Client: The target is a bacterial phosphoesterase: MKSFKIGVISDTHVPDRSPEISQDFLETIKSEKVDLLLHAGDISVPQVLSLLESIAPVKAVIGNRDFLLLGKIPMVLQFEVFGVKFGLMHGHMNFFIYWFDKFQYILRGYDRERYTSRLSKATPDANVIIFGHTHHAENFWQNDILYFNPGSITYGDTLTRQRTWGLIEVYENGQVSGKIISCG

The starting minibinder is: LSPKDKRKLEYMRQIAALFAEMMALSAILELIYASGITSEEADELGNSIFDQQDRLFDQIMELVEKVRQ

Structure prediction before any mutation:
């Protein structure tokens, strides 16, 4: 069965939190021979996008740190593969919501459903929602939507520092599978 | 009011002031986004505002922990 392979990365923060994307990762993603690369925001410099474009076609969205990319890439992107509708967004929404969520997380813990409710409202027709922002890798189904956060390949998870990225396969029959991959 | 309660109310006043400053900074970030200005100067301003908000966040959370004790 024919499939469309999507590489998913987020929160690279080059150079504001990490000096570069590792050569080991670049070799790994090249070997996967993906049809499309997605960046879910917090990039931070255009050179990261140029580097990724040398590997595969890129779709990217603005994160909260991406002032150099304003007007060049959107806040929310929607596209379709084999009839599967994708929503791509960073997930910070705006700078008031950004800080509100950070306080809520520290004071009351992560509330997944509150967060996914906002994401789904931003792309109400999506079958797959790809986001970033939290640096927490997530791959789960909720209300017939696949929610996918690849984590960060550079800075990694804020608490554990585990570096991750994602692969999504979309099959001709409309089936979707997602996989979180740890970087060594 | 007990001395402990007086200290907690003072911490709460400090939190309110720091939170108001943080929200004012978020409004500036929203204005930068709405302007569409993209330049190294706008990037430096935006990142410096985030760095200041990070410091305010840490100060607020330290005070919140004191209120919870």
């Amino acid at each position: 069965m024919k499939s469309f392979k999507i590489g998913v990365i987020s929160d690279t923060h080059v150079p504001d939190r990490s000096p570069e994307i590792s050569q080991d990762f670049l070799e790994t993603i090249k070997s996967e021979k993906v049809d499309l690369l997605l960046h879910a925001g917090d990039i931070s410099v255009p050179q990261v996008l140029s580097l990724l474009e040398s590997i595969a076609p890129v779709k990217a969205v603005i994160g909260n740190r991406d002032f150099l990319l304003l007007g060049k890439i959107p806040m929310v992107l929607q596209f379709e593969v084999f009839g599967v509708k994708f929503g791509l967004m960073h997930g910070h929404m705006n700078f008031f919501i950004y800080w509100f969520d950070k306080f809520q997380y520290i004071l009351r813990g992560y509330d997944r459903e509150r967060y996914t409710s906002r994401l789904s409202k931003a792309t109400p027709d999506a079958n797959v929602i790809i986001f970033g922002h939290t640096h927490h890798a997530e791959n789960f189904w909720q209300n017939d939507i696949l929610y996918f956060n690849p984590g960060s390949i550079t800075y990694g998870d804020t608490l554990t520092r585990q570096r991750t990225w994602g692969l999504i396969e979309v099959y001709e029959n409309g089936q979707v599978s997602g996989k979180i991959i740890s970087c060594g | 009011l007990s001395p402990k309660d007086k200290r907690k109310l003072e911490y709460m006043r400090q939190i309110a002031a720091l939170f108001a400053e943080m929200m004012a900074l978020s409004a500036i970030l929203e204005l930068i986004y709405a302007s569409g200005i993209t330049s190294e100067e706008a990037d430096e301003l935006g990142n410096s505002i985030f760095d200041q908000q990070d410091r305010l966040f840490d100060q607020i959370m330290e005070l919140v922990e004191k209120v919870r004790q």

Consultant: Every judgment of binding here comes from modelled structures, so shapes and outcomes alike are computed, not measured.

Client: What does V64A do in the binder?

Consultant: It is predicted to be tolerated. V64, on helix 2, only grazes target L107, and alanine makes no lasting contact, so there seems little to lose. The starting design remains the baseline.

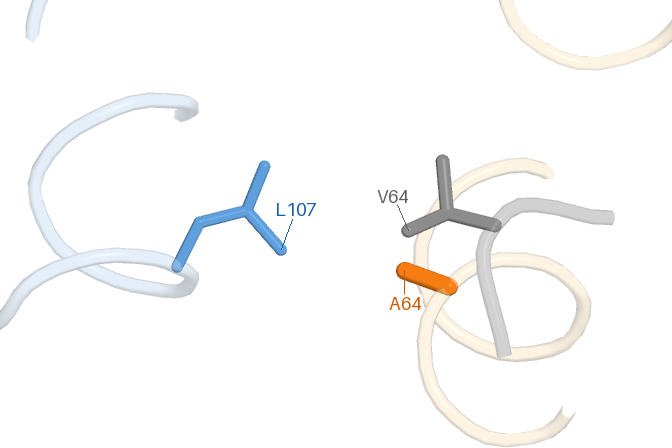
Binder change V64A beside target L107, with the old side chain gray, the new one orange and target residues blue. These views use one predicted model apiece and draw its polar contacts as dashes; only those that persist from model to model count as bonds in the text.

Client: What about S39F/N47E?

Consultant: Predicted affinity falls sharply. S39, in the binder's loop, brushes target L68, while N47 on helix 2 hydrogen-bonds to target R65. The mutant cannot be placed reliably on the target, so its contacts offer no explanation, and neither change can be singled out.

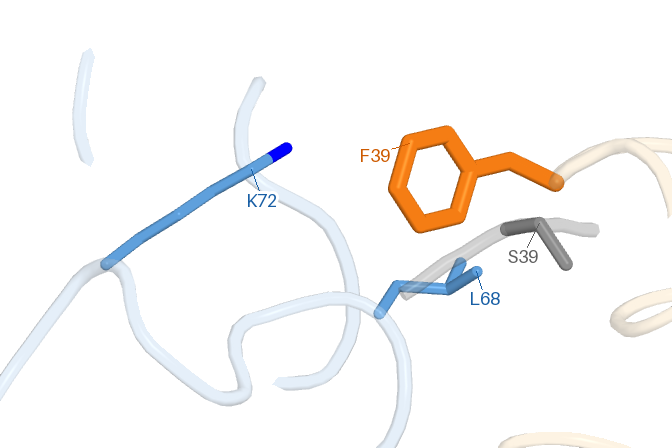
Binder change S39F with target L68 and K72.

Client: How does S26I/G46W fare?

Consultant: This pair is predicted to be damaging. S26 on helix 1 nestles against target F95 and F96 and hydrogen-bonds to the F95 backbone. G46 on helix 2 lies just within reach of target F67. Bulkier side chains may crowd these spots, but there is no dependable model of the complex to confirm it.

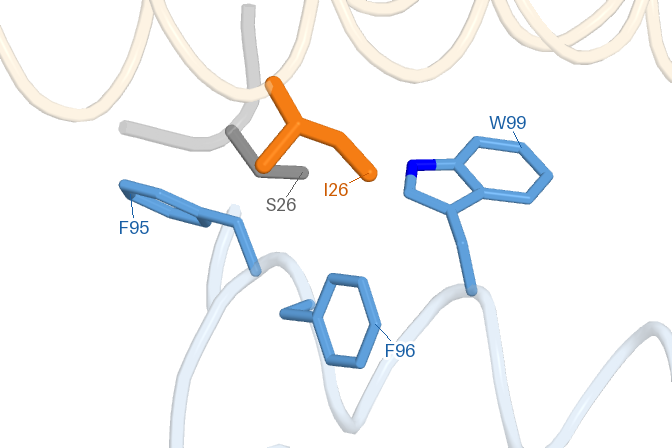
Binder change S26I with target F95, F96 and W99.

Client: And S26N/I32L?

Consultant: Predicted affinity falls. In the baseline, I32 on helix 1 rests against target F67. Leucine keeps its hydrophobic character, and asparagine can hydrogen-bond like serine, so size or shape may be the trouble. The mutant's placement is too uncertain to say more.

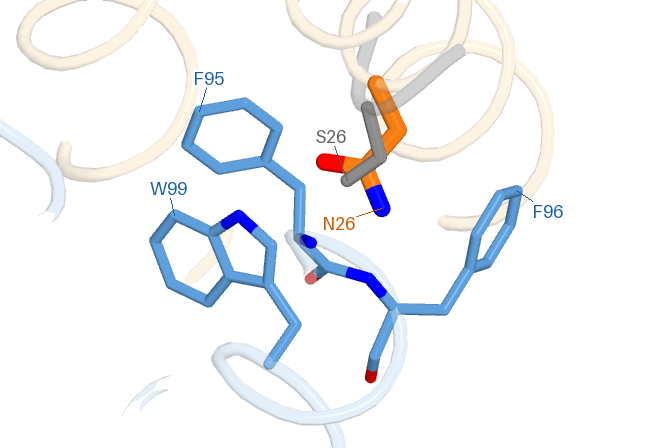
Binder change S26N with target F95, F96 and W99.

Client: What happens with F19Y?

Consultant: It is predicted to be advantageous and becomes the baseline. Either ring at this helix 1 position lies against target F103, and binder T38 gains a contact with target L70. Tyrosine's hydroxyl shows no hydrogen bond to the target, so the local contacts don't explain the gain.

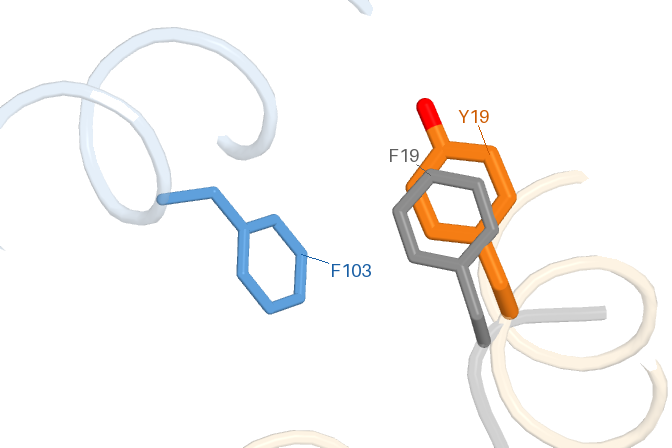
Binder change F19Y with target F103.

Client: How about S39Q/R68I?

Consultant: Predicted affinity drops steeply. Binder S39 in the loop and R68 near the end of helix 2 only skim target L68 and L107, respectively. No reliable bound arrangement emerges for the mutant, and such light contacts don't account for so large a loss.

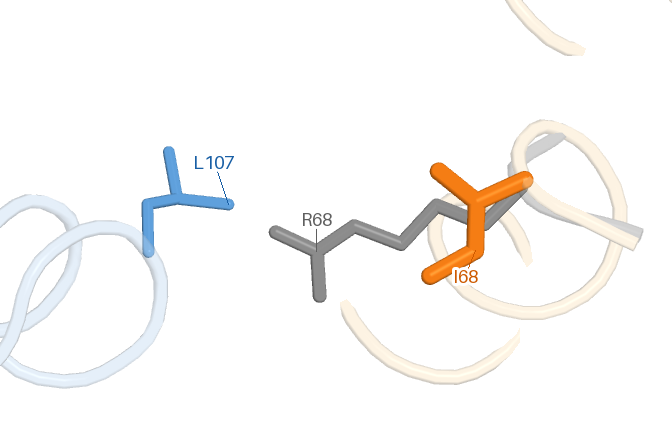
Binder change R68I with target L107, the mutant overlaid on the baseline's pose.

Client: What does T38G/D54E give?

Consultant: A large rise in predicted affinity, and both changes join the baseline. In the binder's loop, T38 hydrogen-bonds to the backbone of target F67 and L68. G38 instead uses its own backbone to bond with the target's L70 backbone and with K72, perhaps because glycine can bend in ways threonine cannot.

On helix 2, the longer E54 keeps the salt bridge to target R65 and also reaches target W99. Binder E30 loses some packing against target F95. Either change, or both, could supply the gain.

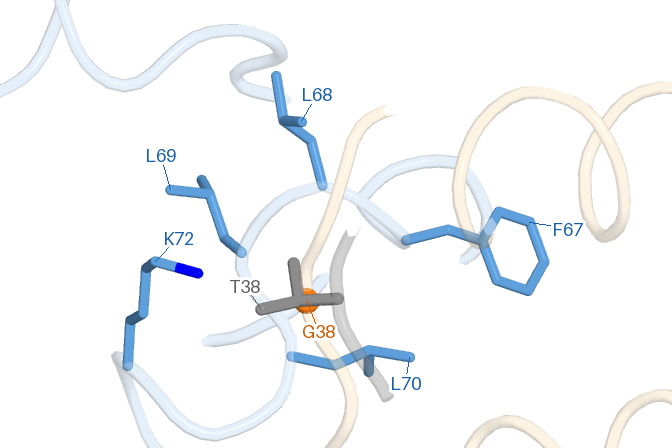
Binder change T38G with target F67, L68, L70 and K72.

Client: And I37V/F50L?

Consultant: The pair is predicted to be tolerated, and the baseline stays. Binder loop residue 37 only brushes target F67 and L70 either way. On helix 2, leucine retains F50's contacts with target R65 and F95, giving up Y98 and W99 while adding F67. An aromatic ring seems optional here.

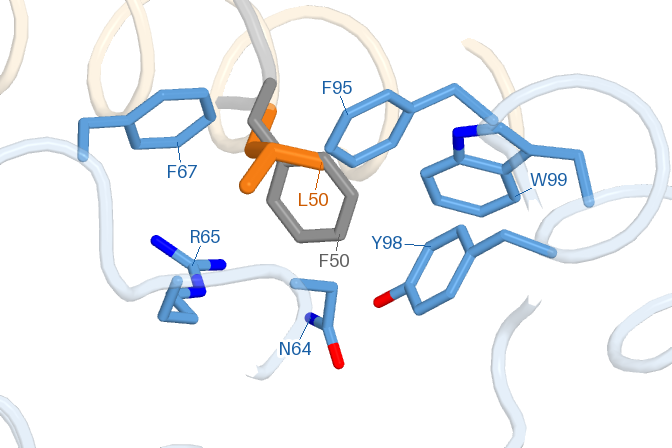
Binder change F50L with target R65, F67, F95, Y98 and W99.

Client: What comes of A17E/Y33M?

Consultant: Predicted affinity holds about level, so neither helix 1 change is kept. Binder position 17 has no persistent target contact before or after. Y33 touches target I62, F67, L70, M75 and F95, and hydrogen-bonds to H92 and the G63 backbone. Methionine covers much of that hydrophobic patch without those bonds, suggesting they add little overall.

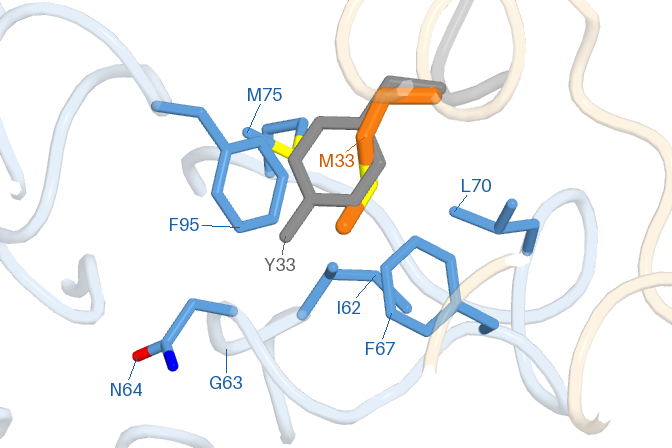
Binder change Y33M with target I62, G63, F67, L70 and F95.

Client: How does Y33V/F57I compare?

Consultant: Predicted affinity rises, making this the baseline. Binder V33 reaches only target L70 and F95. On helix 2, I57 keeps target W99, K102 and I106 but lets go of F103.

Elsewhere, binder I15 meets target F103, and binder V64 settles against target I106 and L107, while binder M22, M23 and M61 lose contacts. The smaller side chains may let the helices seat differently, though the credit can't be divided between them.

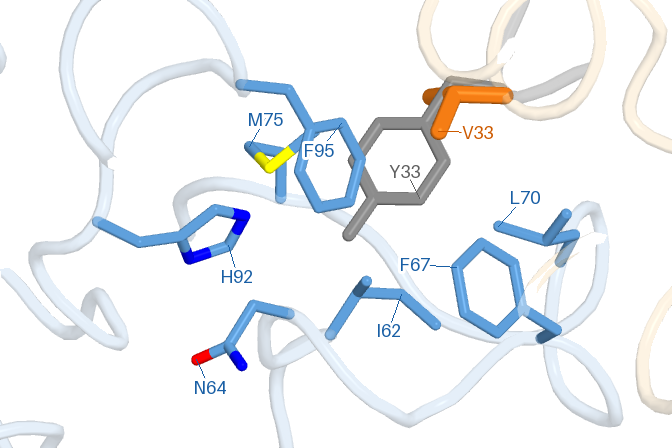
Binder change Y33V with target I62, F67, L70, H92 and F95.

Client: What about Y19M/E30D?

Consultant: It is predicted to be severely damaging. On helix 1, M19 loses the ring's contact with target F103. The shorter D30 keeps the hydrogen bond to the target's F95 backbone but no longer reaches F96. Binder I15 and I60 also leave target F103, although binder M61 picks it up. Poorer coverage of these aromatic residues is a plausible cause.

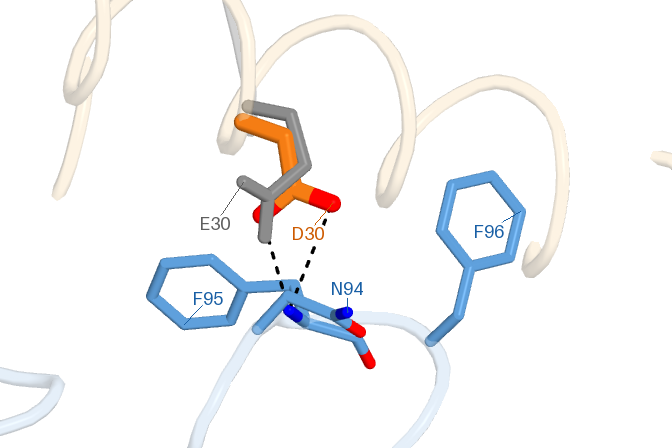
Binder change E30D with target N94, F95 and F96.

Client: And V33M?

Consultant: Predicted affinity falls, so valine stays. Methionine adds target I62, N64 and F67 to valine's L70 and F95, yet touching more doesn't help. Since methionine roughly matches tyrosine in the earlier pair, a compact side chain may suit this spot better than either larger one, at least alongside binder I57.

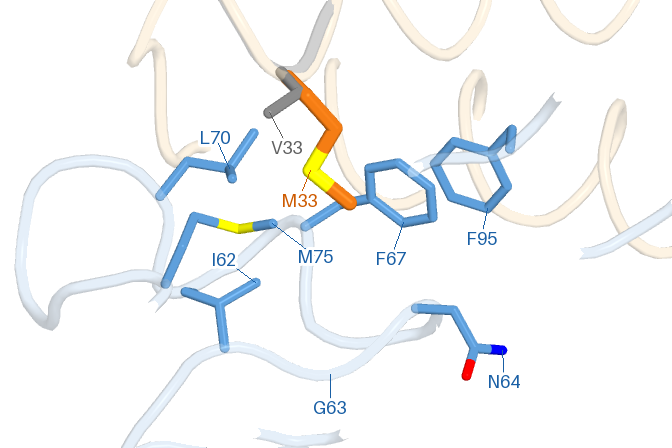
Binder change V33M with target I62, N64, F67, L70 and F95.

Client: What does M22I do?

Consultant: This change is predicted to be advantageous and enters the baseline. Both side chains lean on target W99 from helix 1, and neighbouring binder M23 regains contact with target F96. The less flexible isoleucine may present a steadier surface to the tryptophan.

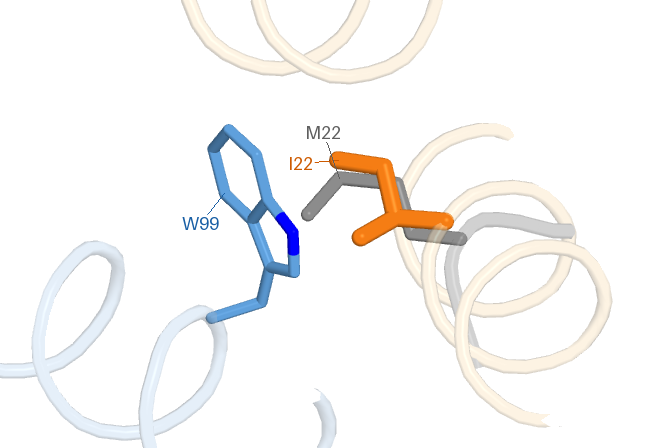
Binder change M22I with target W99.

Client: How does G36E/Q53K turn out?

Consultant: There is a large fall in predicted affinity. Binder loop position 36 stays at the fringe of target L70 and G71. On helix 2, Q53 both touches and hydrogen-bonds to target W99, whereas lysine bonds to the target's F95 backbone instead. Losing that grip, placing a charge among aromatic rings or stiffening the loop could each contribute. A new hydrogen bond from binder E54 to target Y98 evidently doesn't compensate.

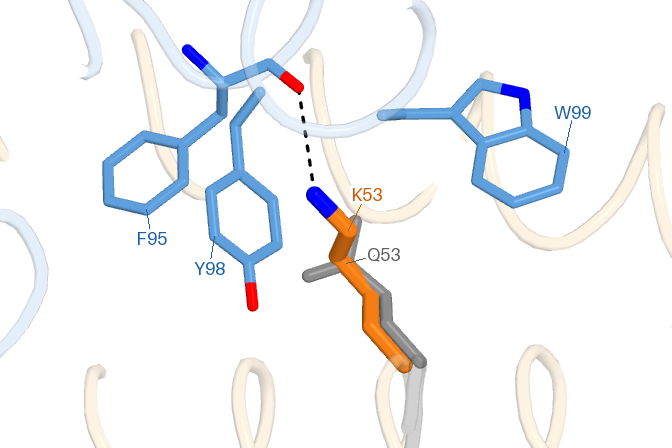
Binder change Q53K with target F95, Y98 and W99.

Client: And S26M/A27L?

Consultant: These helix 1 changes are predicted to be strongly damaging. Binder M26 adds target W99 to serine's F95 and F96, but L27 loses alanine's contact with target F96, which binder M23 also leaves. The extra bulk may keep the helix from sitting close.

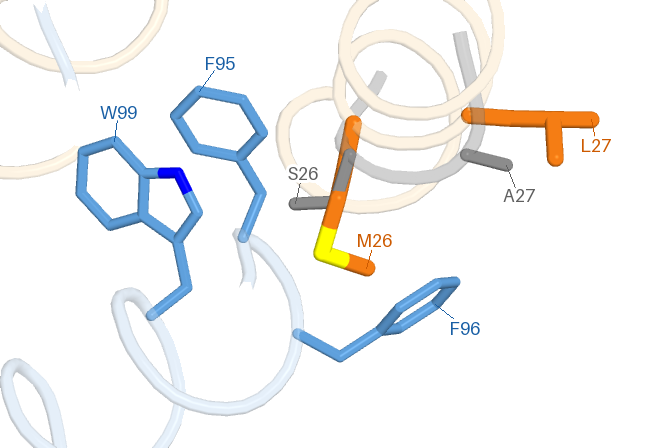
Binder changes S26M/A27L with target F95, F96 and W99.

Client: Which design comes out best overall?

Consultant: The one carrying F19Y/M22I/Y33V/T38G/D54E/F57I, with predicted affinity far above the start and a confidently modelled interface. Its sequence is: LSPKDKRKLEYMRQIAALYAEIMALSAILELIVASGIGSEEADELGNSIFDQQERLIDQIMELVEKVRQ

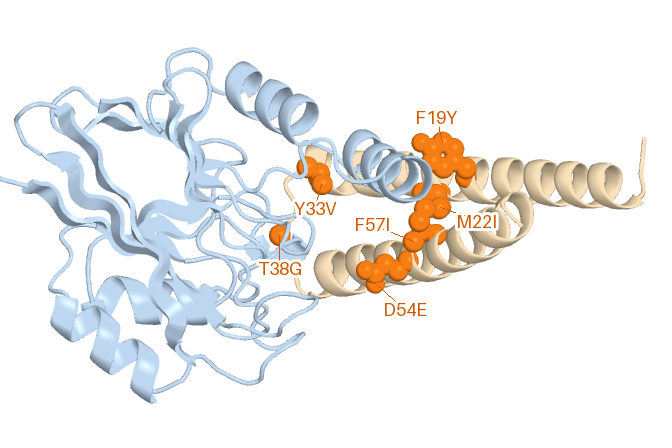
The whole final complex, with the target pale blue, the binder pale orange and side chains that differ from the start as orange spheres.

Client: What does this target want from a binder?

Consultant: The predictions favor close hydrophobic cover of the target's F95, F96, W99, F103 and I106. On the binder, that means tyrosine at 19 against target F103, isoleucine at 22 against target W99, and compact valine at 33 against target L70 and F95. Isoleucine serves at 57, and either phenylalanine or leucine at 50.

Around that core, the favored design holds target R65 with binder N47 and the acidic D51 and E54. Binder Q53 hydrogen-bonds to target W99, binder E30 to the target's F95 backbone, and the backbone of binder G38 to target L70 and K72.

The predictions argue against methionine in place of V33, and against enlarging binder S26, although every change at 26 comes with a partner. Y19M/E30D, G36E/Q53K, S39F/N47E and S39Q/R68I are also best avoided, with the blame within each pair unresolved. A close fit appears to matter more than reaching extra target residues.